User: The target is S-adenosylmethionine decarboxylase from Myxococcota: MAHGRHIKVLGRGSAALMGNAANVEAMLRSLIDILGMRILDKPHMYEVETEIAKLGVEPFEDEGGVTGVCVLSTSHCSIHTWPLRPFFVMDVYSCRDFDGVEVERHLRAALGAYDLQVTDVSAALEYKFESTPPRPELHA
The starting design is a 68-residue minibinder: QRALLRSLLRQAKRAAREGFDPDEAEELIEAVEEFLENPDDDGDDDREKADQLIYLLSKYIKRARRAQ

The predicted pose of the binder on its target:
């Protein structure tokens, strides 16, 4: 494995915890510490607002949620939440190996996460130089 | 939890009486009151609904505090 580990986590969670930007930021900071990563800048946190009285907001576009991105030393992590689904998507890339089970455990504790689907995409981090340039197509 | 919902509901009603977005709050307050008047159901659907209402009330209250 050439350059660390990269996982994608999909799941559900507590609307109240996933919808609270301060809680999501605290989760990201503690996860970074647990995984031994070095933060380069404060997490960039955004609350996407929606009308409070609308309980039937269209999925994806006007629903509201929290978006957070952490820039780390040769690494990163990010999360998007849709509290009213409820649903979230998280990416964790590190230049070094880490334990995805610790990520799952932390998400359960910090976001009330459940129904987790973890995909390890580290195989895409292999770089290869083996290709011979393709021949031009021949046309009649 | 229903106790947390009742506490947040009181805060939301206060903000609405003080004039913060009372029309937008009315639908949310009614939904919370209707939920609280129904018998407590141990099902996962009941817990999920309460959690969604906690989220929505918390957002309204936070916006109201920013406006003060």
């Amino acid at each position: 494995m050439a350059h660390g580990r990269h996982i994608k986590v999909l799941g559900r969670g507590s609307a109240a915890l996933m919808g609270n930007a301060a809680n999501v930021e605290a989760m990201l900071r503690s996860l970074i510490d647990i995984l031994g990563m070095r933060i380069l800048d404060k997490p960039h946190m955004y609350e996407v607002e929606t009308e409070i009285a609308k309980l039937g907001v269209e999925p994806f576009e006007d629903e509201g949620g929290v978006t957070g991105v952490c820039v780390l030393s040769t690494s990163h992590c990010s999360i998007h939440t849709w509290p009213l689904r409820p649903f979230f998507v998280m990416d964790v890339y590190s230049c070094r190996d880490f334990d995805g089970v610790e990520v799952e455990r932390h998400l359960r504790a910090a976001l009330g996460a459940y129904d987790l689907q973890v995909t390890d995409v580290s195989a895409a981090l292999e770089y290869k130089f083996e290709s011979t340039p393709p021949r031009p197509e021949l046309h009649a | 939890q229903r106790a947390l919902l009742r506490s947040l509901l009181r805060q939301a009603k206060r903000a609405a009486r003080e004039g913060f977005d009372p029309d937008e709050a009315e639908e949310l307050i009614e939904a919370v009151e209707e939920f609280l008047e129904n018998p407590d159901d141990d099902g996962d659907d009941d817990r999920e609904k309460a959690d969604q209402l906690i989220y929505l009330l918390s957002k309204y209250i936070k916006r109201a505090r920013r406006a003060q």
How does it sit?

Expert: All structures and outcomes here are computed, not measured. The binder docks through helix 3. Its D51 hydrogen-bonds to target S14 and the backbone of A15 and A16, while I54 rests on target A16. Binder Y55 lies against target A15, G19, P83 and L84. Binder Q52 and L56 also meet L84, with L56 reaching target L55. Binder K59 and K62 form salt bridges with target E47.

User: True or false: relative to the starting design, L28A is predicted to favor binding.

Expert: False; it is predicted to disfavor binding. L28, on helix 2, only grazes target I52, yet the mutant has no reliable placement. So faint a contact hardly explains that; the leucine may support the binder's own helices.

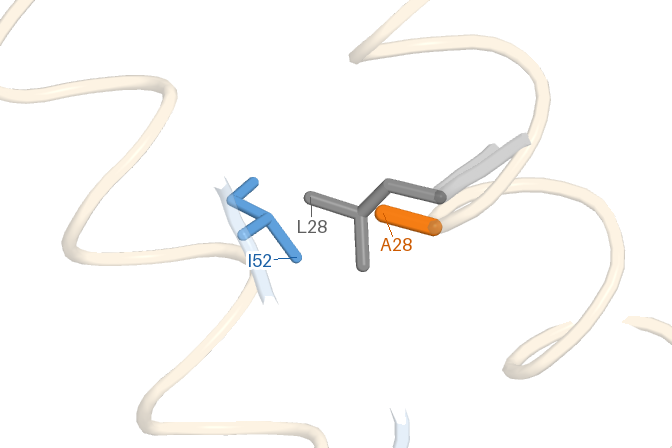
L28A near target I52, with the old side chain gray, the new one orange and target residues blue. Throughout, dashed lines are the polar contacts of just the one model drawn; the text goes by what most predictions agree on, which may be fewer bonds.

User: If I54R, K59M and R66Y were the only differences, would predicted binding remain the same?

Expert: Yes, about the same. R54 still rests on target A16, and Y66 gives up only faint contacts. M59 trades the salt bridge for packing against target E47 and E49, suggesting that this position can do without a charge.

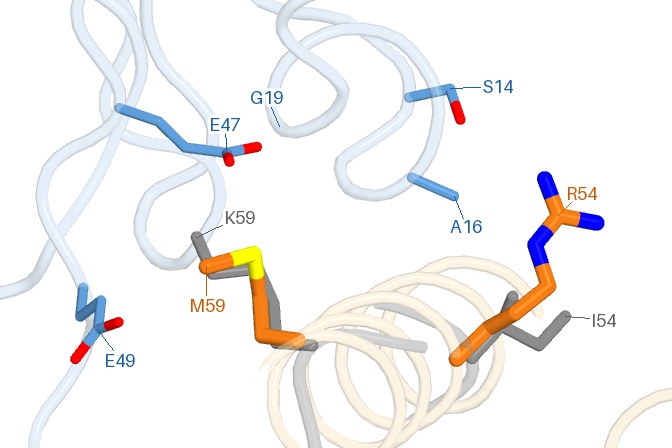
K59M and I54R with target A16, E47 and E49.

User: Tell me if L28F, Y55F and R66Q compromise binding.

Expert: Yes, predicted binding is compromised, and the docking becomes uncertain. F55 keeps the ring that lies by target A15 and P83 but lacks the hydroxyl, while F28 adds bulk to helix 2. Either could be responsible.

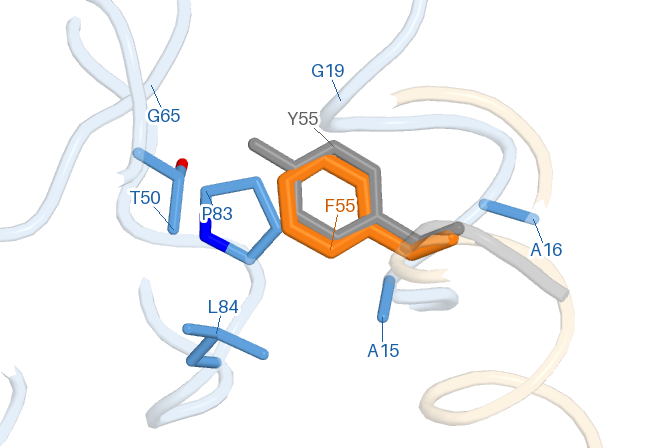
Y55F with target A15, G19, P83 and L84.

User: What's the binding outcome of E27K?

Expert: No meaningful shift is predicted. On helix 2, E27 has no lasting target contact and K27 merely brushes target A53, probably too little to matter.

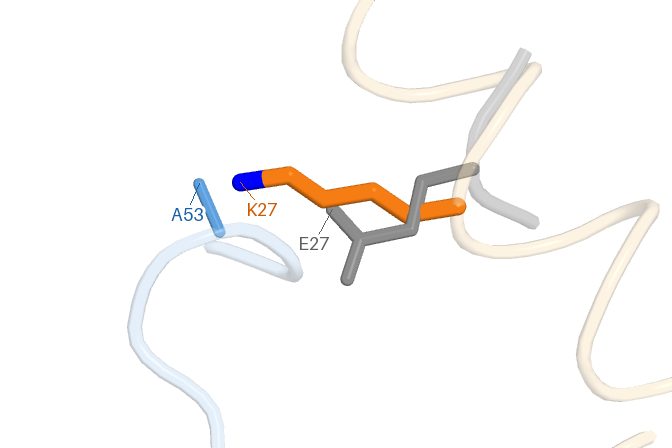
E27K beside target A53.

User: Do E24Y, E27W, D51M and K59Q weaken binding?

Expert: No, predicted binding looks unaffected. M51 loses the aspartate's hydrogen bonds, but Y24 and W27 reach target I52 and L55, and Q59 hydrogen-bonds to target E47. Gains and losses may cancel, so the starting design stays.

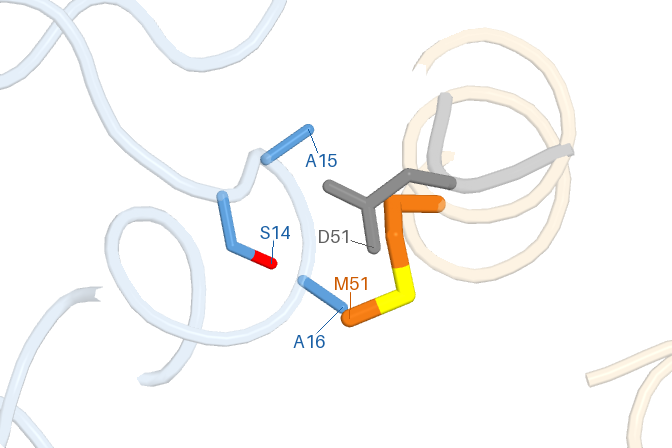
D51M with target S14, A15 and A16.

User: True or false: E24V, A31F, Y55L and L56F would favor binding.

Expert: False; they are expected to disfavor it, with no dependable pose. Positions 55 and 56 both pack against target L84, and moving the aromatic ring from one to the other may spoil the fit, though the helix 2 changes could contribute.

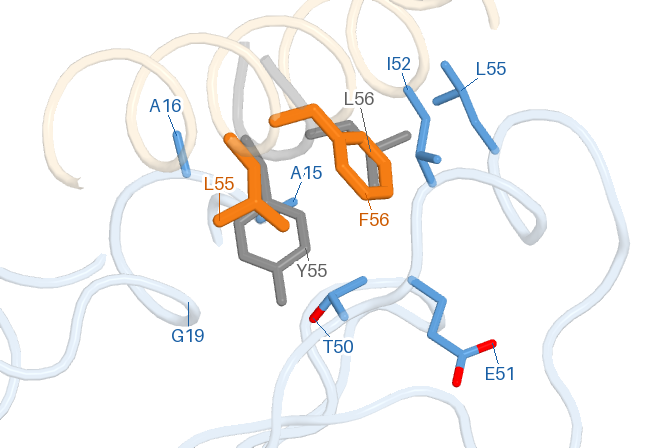
Y55L and L56F with target A15, G19, I52 and L55.

User: With Q52N, Y55F, L56E and R63K, would binding remain the same?

Expert: No, it is predicted to decrease, and the placement is unclear. E56 puts a charge where leucine meets the greasy target L55 and L84, and the shorter N52 may miss the backbone of L84.

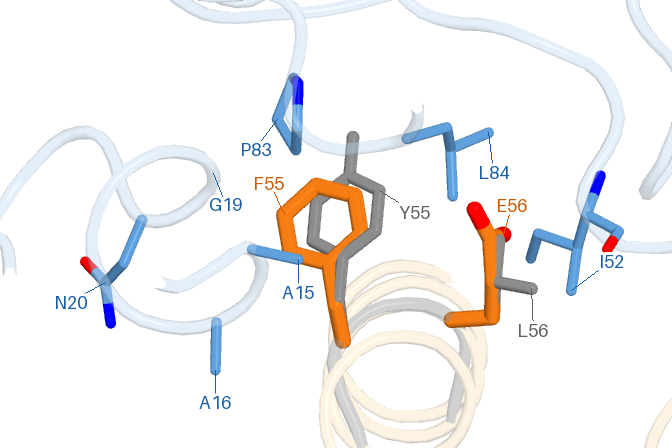
Y55F and L56E, overlaid on the earlier pose, with target A15, I52, P83 and L84.

User: Tell me if K62R compromises binding.

Expert: It doesn't; it strengthens predicted binding. On helix 3, R62 keeps the salt bridge to target E47 and adds a hydrogen bond to the backbone of target G19. Arginine's broad, branched tip can plausibly serve both partners at once. This is now the best design so far.

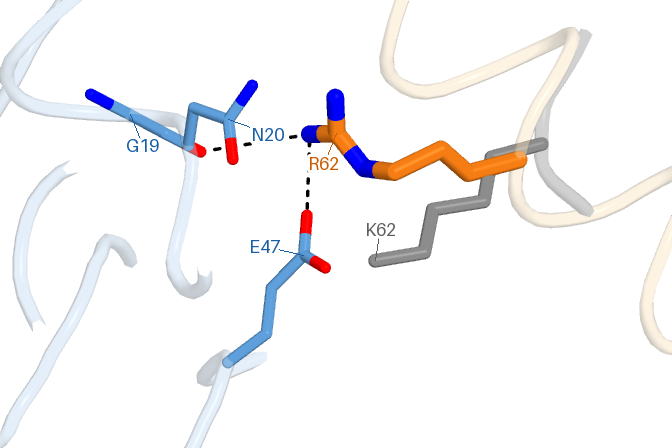
K62R with target G19, N20 and E47.

User: What's the binding outcome of adding E24D, E48Q, D51Y and Q52L?

Expert: A large predicted reduction, with no convincing pose. The likeliest culprit is Y51, which puts a bulky ring where a small carboxylate accepts hydrogen bonds from target S14, A15 and A16, but no change is isolated.

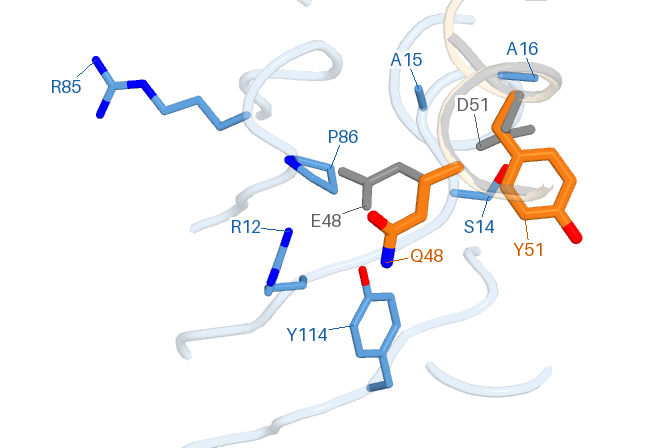
D51Y and E48Q, overlaid on the earlier pose, with target S14, A15, A16 and P86.

User: Do D21H, Q52E and R63A weaken binding?

Expert: Yes, in the prediction they do. E52 still packs on target L84, position 21 stays clear of the target, and A63 loses only a glancing touch on target E49. The contacts explain little, though added negative charge may suit this acidic surface poorly.

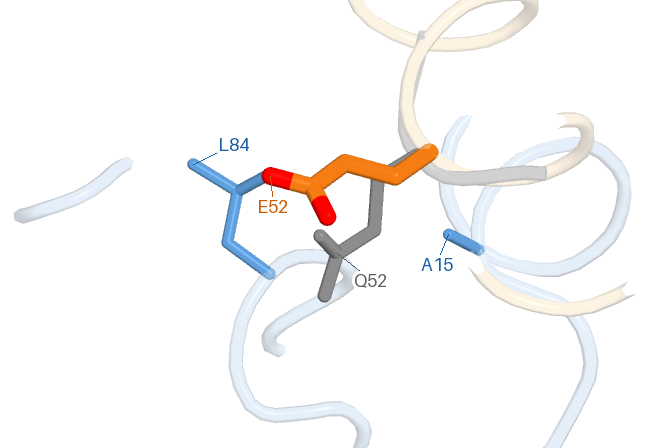
Q52E with target A15 and L84.

User: True or false: E48K, Q52E, Y55W and L56V would favor binding.

Expert: False; they are predicted to disfavor it strongly, and docking is unresolved. Three of these positions meet target L84. Tryptophan may be too wide for the tyrosine's place, and valine too short to replace leucine.

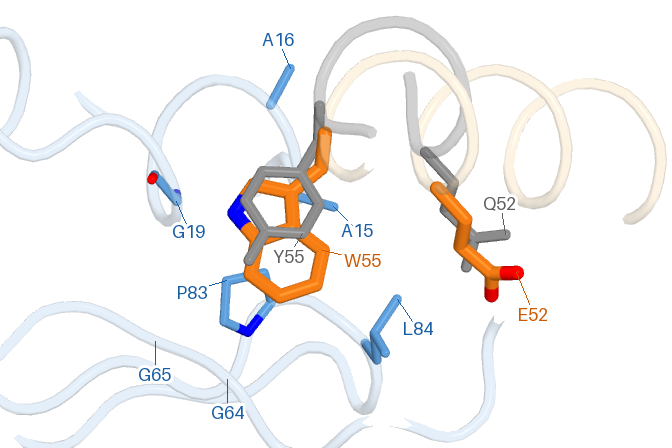
Y55W and Q52E with target A15, G19, P83 and L84.

User: With E24Q, Y55D, L56A and R63K, would binding remain the same?

Expert: No, it is expected to fall sharply, with no trustworthy placement. D55 and A56 remove much of the nonpolar surface that covers target P83 and L84, and burying an aspartate there would probably be costly.

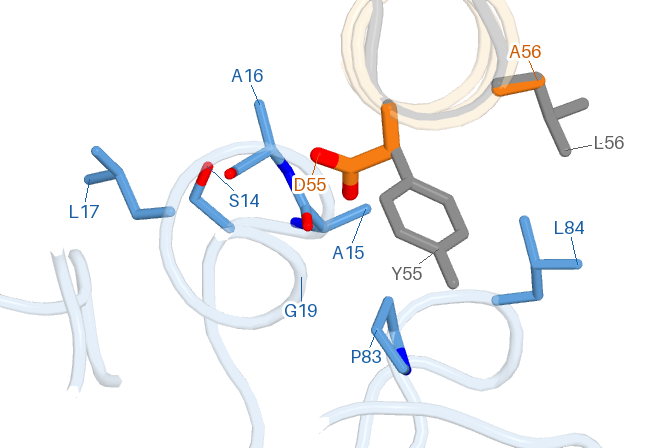
Y55D and L56A, overlaid on the earlier pose, with target A15, G19, P83 and L84.

User: Tell me if E24A, E48I and K59Q compromise binding.

Expert: They don't; predicted binding strengthens, and the binder shifts its position. A24 packs on target I52 and I48 on target P86, both nonpolar partners. K59 only skims the target in the best design so far, whereas Q59 hydrogen-bonds to both the side chain and backbone of target T50. Binder Q52 gains a bond to the backbone of target P83, though R66 loses a salt bridge. The credit is shared, and all three changes carry forward.

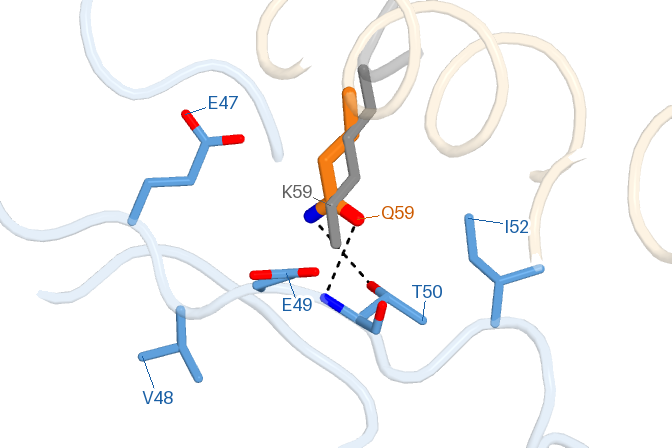
K59Q with target E47, E49 and T50.

User: What's the binding outcome of I54W, Q59Y and R63Y?

Expert: A steep predicted reduction. W54 still meets target A16, but Y59 loses the hydrogen bonds to target T50, and Y63 loses the salt bridge R63 now makes with target E49. Binder D51 also loses a backbone bond. The rings seem poor substitutes along this polar stretch.

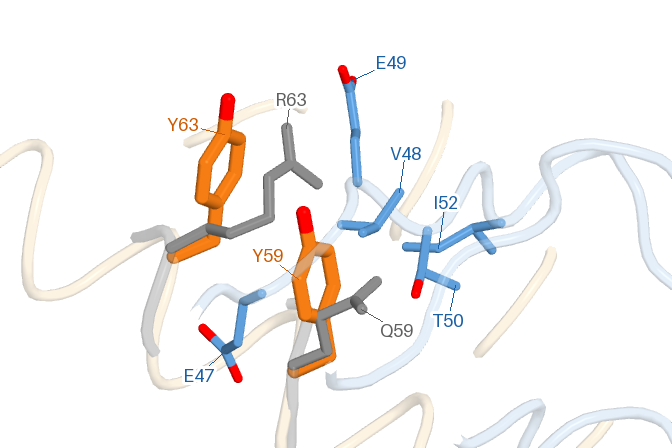
Q59Y and R63Y with target E47, E49 and T50.

User: Do L28F, D51H and Y55W weaken binding?

Expert: Yes, greatly, by prediction, and no clear pose emerges. Y55 now hydrogen-bonds to target T50 and the backbone of G65, which tryptophan is unlikely to reproduce. H51 and F28 may also crowd target A15 and I52, respectively.

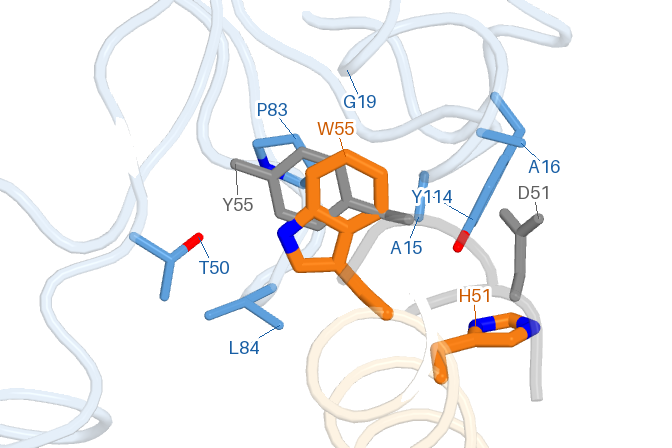
Y55W and D51H with target A15, A16, T50 and P83.

User: True or false: D23P, E27K, A31L and L57A would favor binding.

Expert: True, as predicted. K27 packs along target I52, A53 and L55 and hydrogen-bonds to the backbone of L55. P23 and L31 only brush the target, and A57 stays clear. E27K alone makes little difference in the starting design, so it may need the shifted pose or these partners. All four changes join the best design so far.

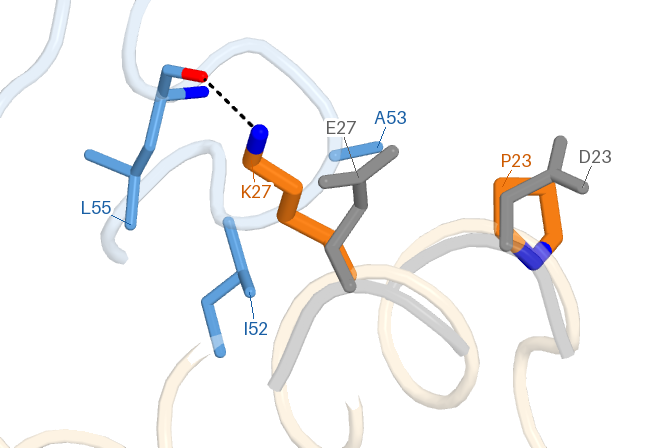
E27K and D23P with target I52, A53 and L55.

User: With Y55L, L56A, Q59R and R63N, would binding remain the same?

Expert: No, a large decrease is predicted, and the docking is indeterminate. These changes remove the tyrosine's ring and hydroxyl, shrink a nonpolar neighbor, and replace polar partners of target T50 and E49. Any of those losses could matter.

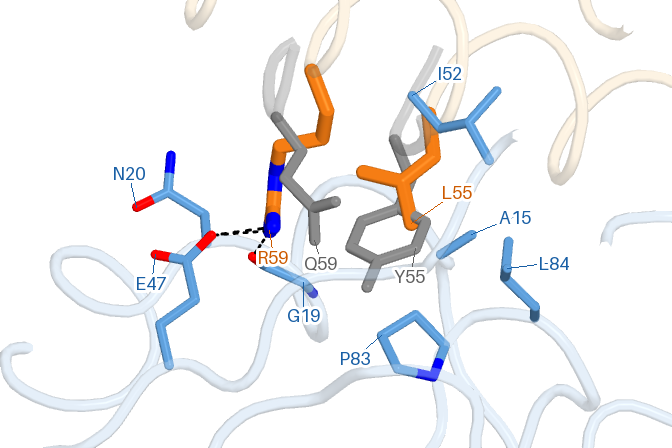
Y55L and Q59R with target A15, G19, E47 and L84.

User: Tell me if K27P, D51N and R62H compromise binding.

Expert: Yes, predicted binding is badly compromised. N51 keeps the bond to target S14 but loses those to the A15 and A16 backbone, where a negative charge is probably a better acceptor. P27 retains only target I52, and H62 loses both target E47 and G19.

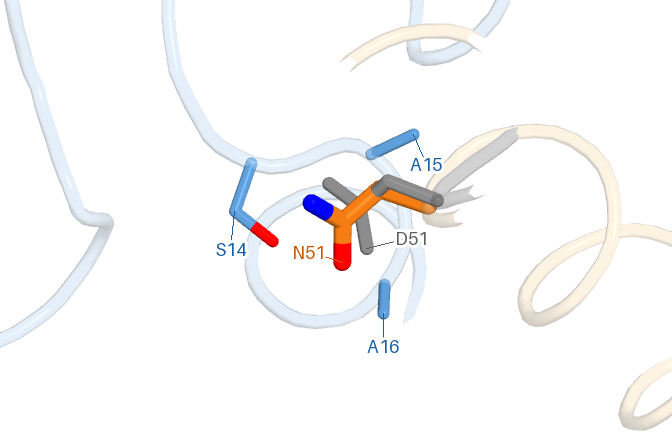
D51N with target S14, A15 and A16.

User: What's the binding outcome of A24E, Y55Q and R62G?

Expert: A predicted reduction. E24 gains hydrogen bonds to the backbone of target I52 and A53, but that seems not to repay the losses. Q55 no longer reaches target L84, T50 or G65, and G62 has no side chain to offer target E47 or G19.

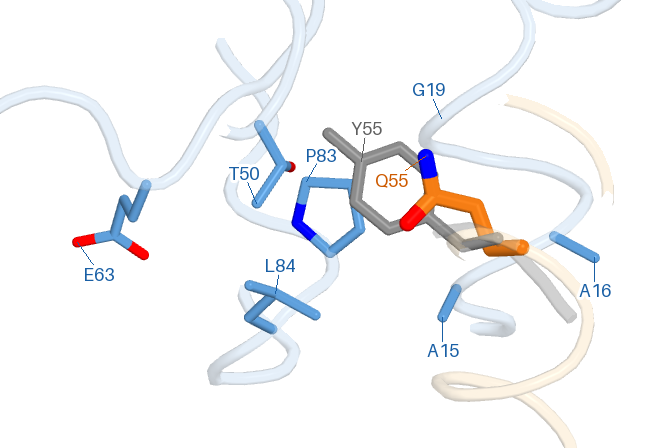
Y55Q with target A15, G19, T50, P83 and L84.

User: Which design is best overall?

Expert: The one carrying D23P, E24A, E27K, A31L, E48I, L57A, K59Q and K62R: QRALLRSLLRQAKRAAREGFDPPAAEKLIELVEEFLENPDDDGDDDRIKADQLIYLASQYIRRARRAQ
It is predicted to bind far better than the starting design, with a confidently modelled interface.

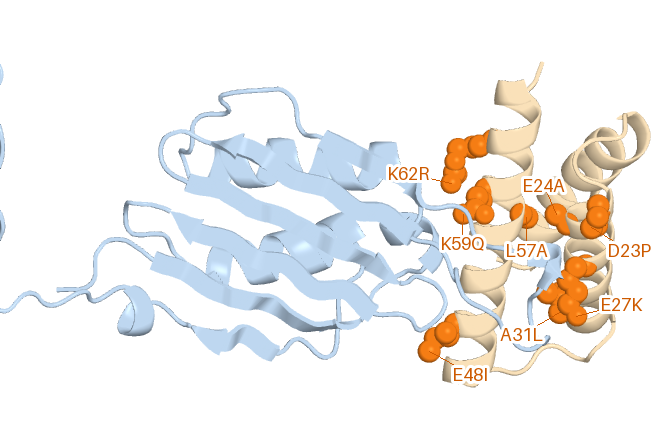
The final complex, with the target pale blue, the binder pale orange and changed side chains as orange spheres.

User: What does this target want from a binder?

Expert: The predictions favor a helix 3 centered on Y55, its ring against target A15, G19, P83 and L84 and its hydroxyl available to T50 and G65. Binder Q52 and L56 flank it with backbone hydrogen bonds and nonpolar packing. Aspartate at 51 suits target S14 to A16, glutamine at 59 suits target T50, and arginines at 62 and 63 pair with target E47 and E49. R62 is the only improvement traced to a single change.

At the edges, they favor nonpolar contact from binder I48 to target P86 and from A24 to target I52, with K27 reaching the backbone of target L55.

They argue against trimming binder L28, placing rings at 51 or 59, putting acids at 52 or 56, and replacing Y55. Apart from L28A, those changes all come in combinations, so their individual costs remain uncertain.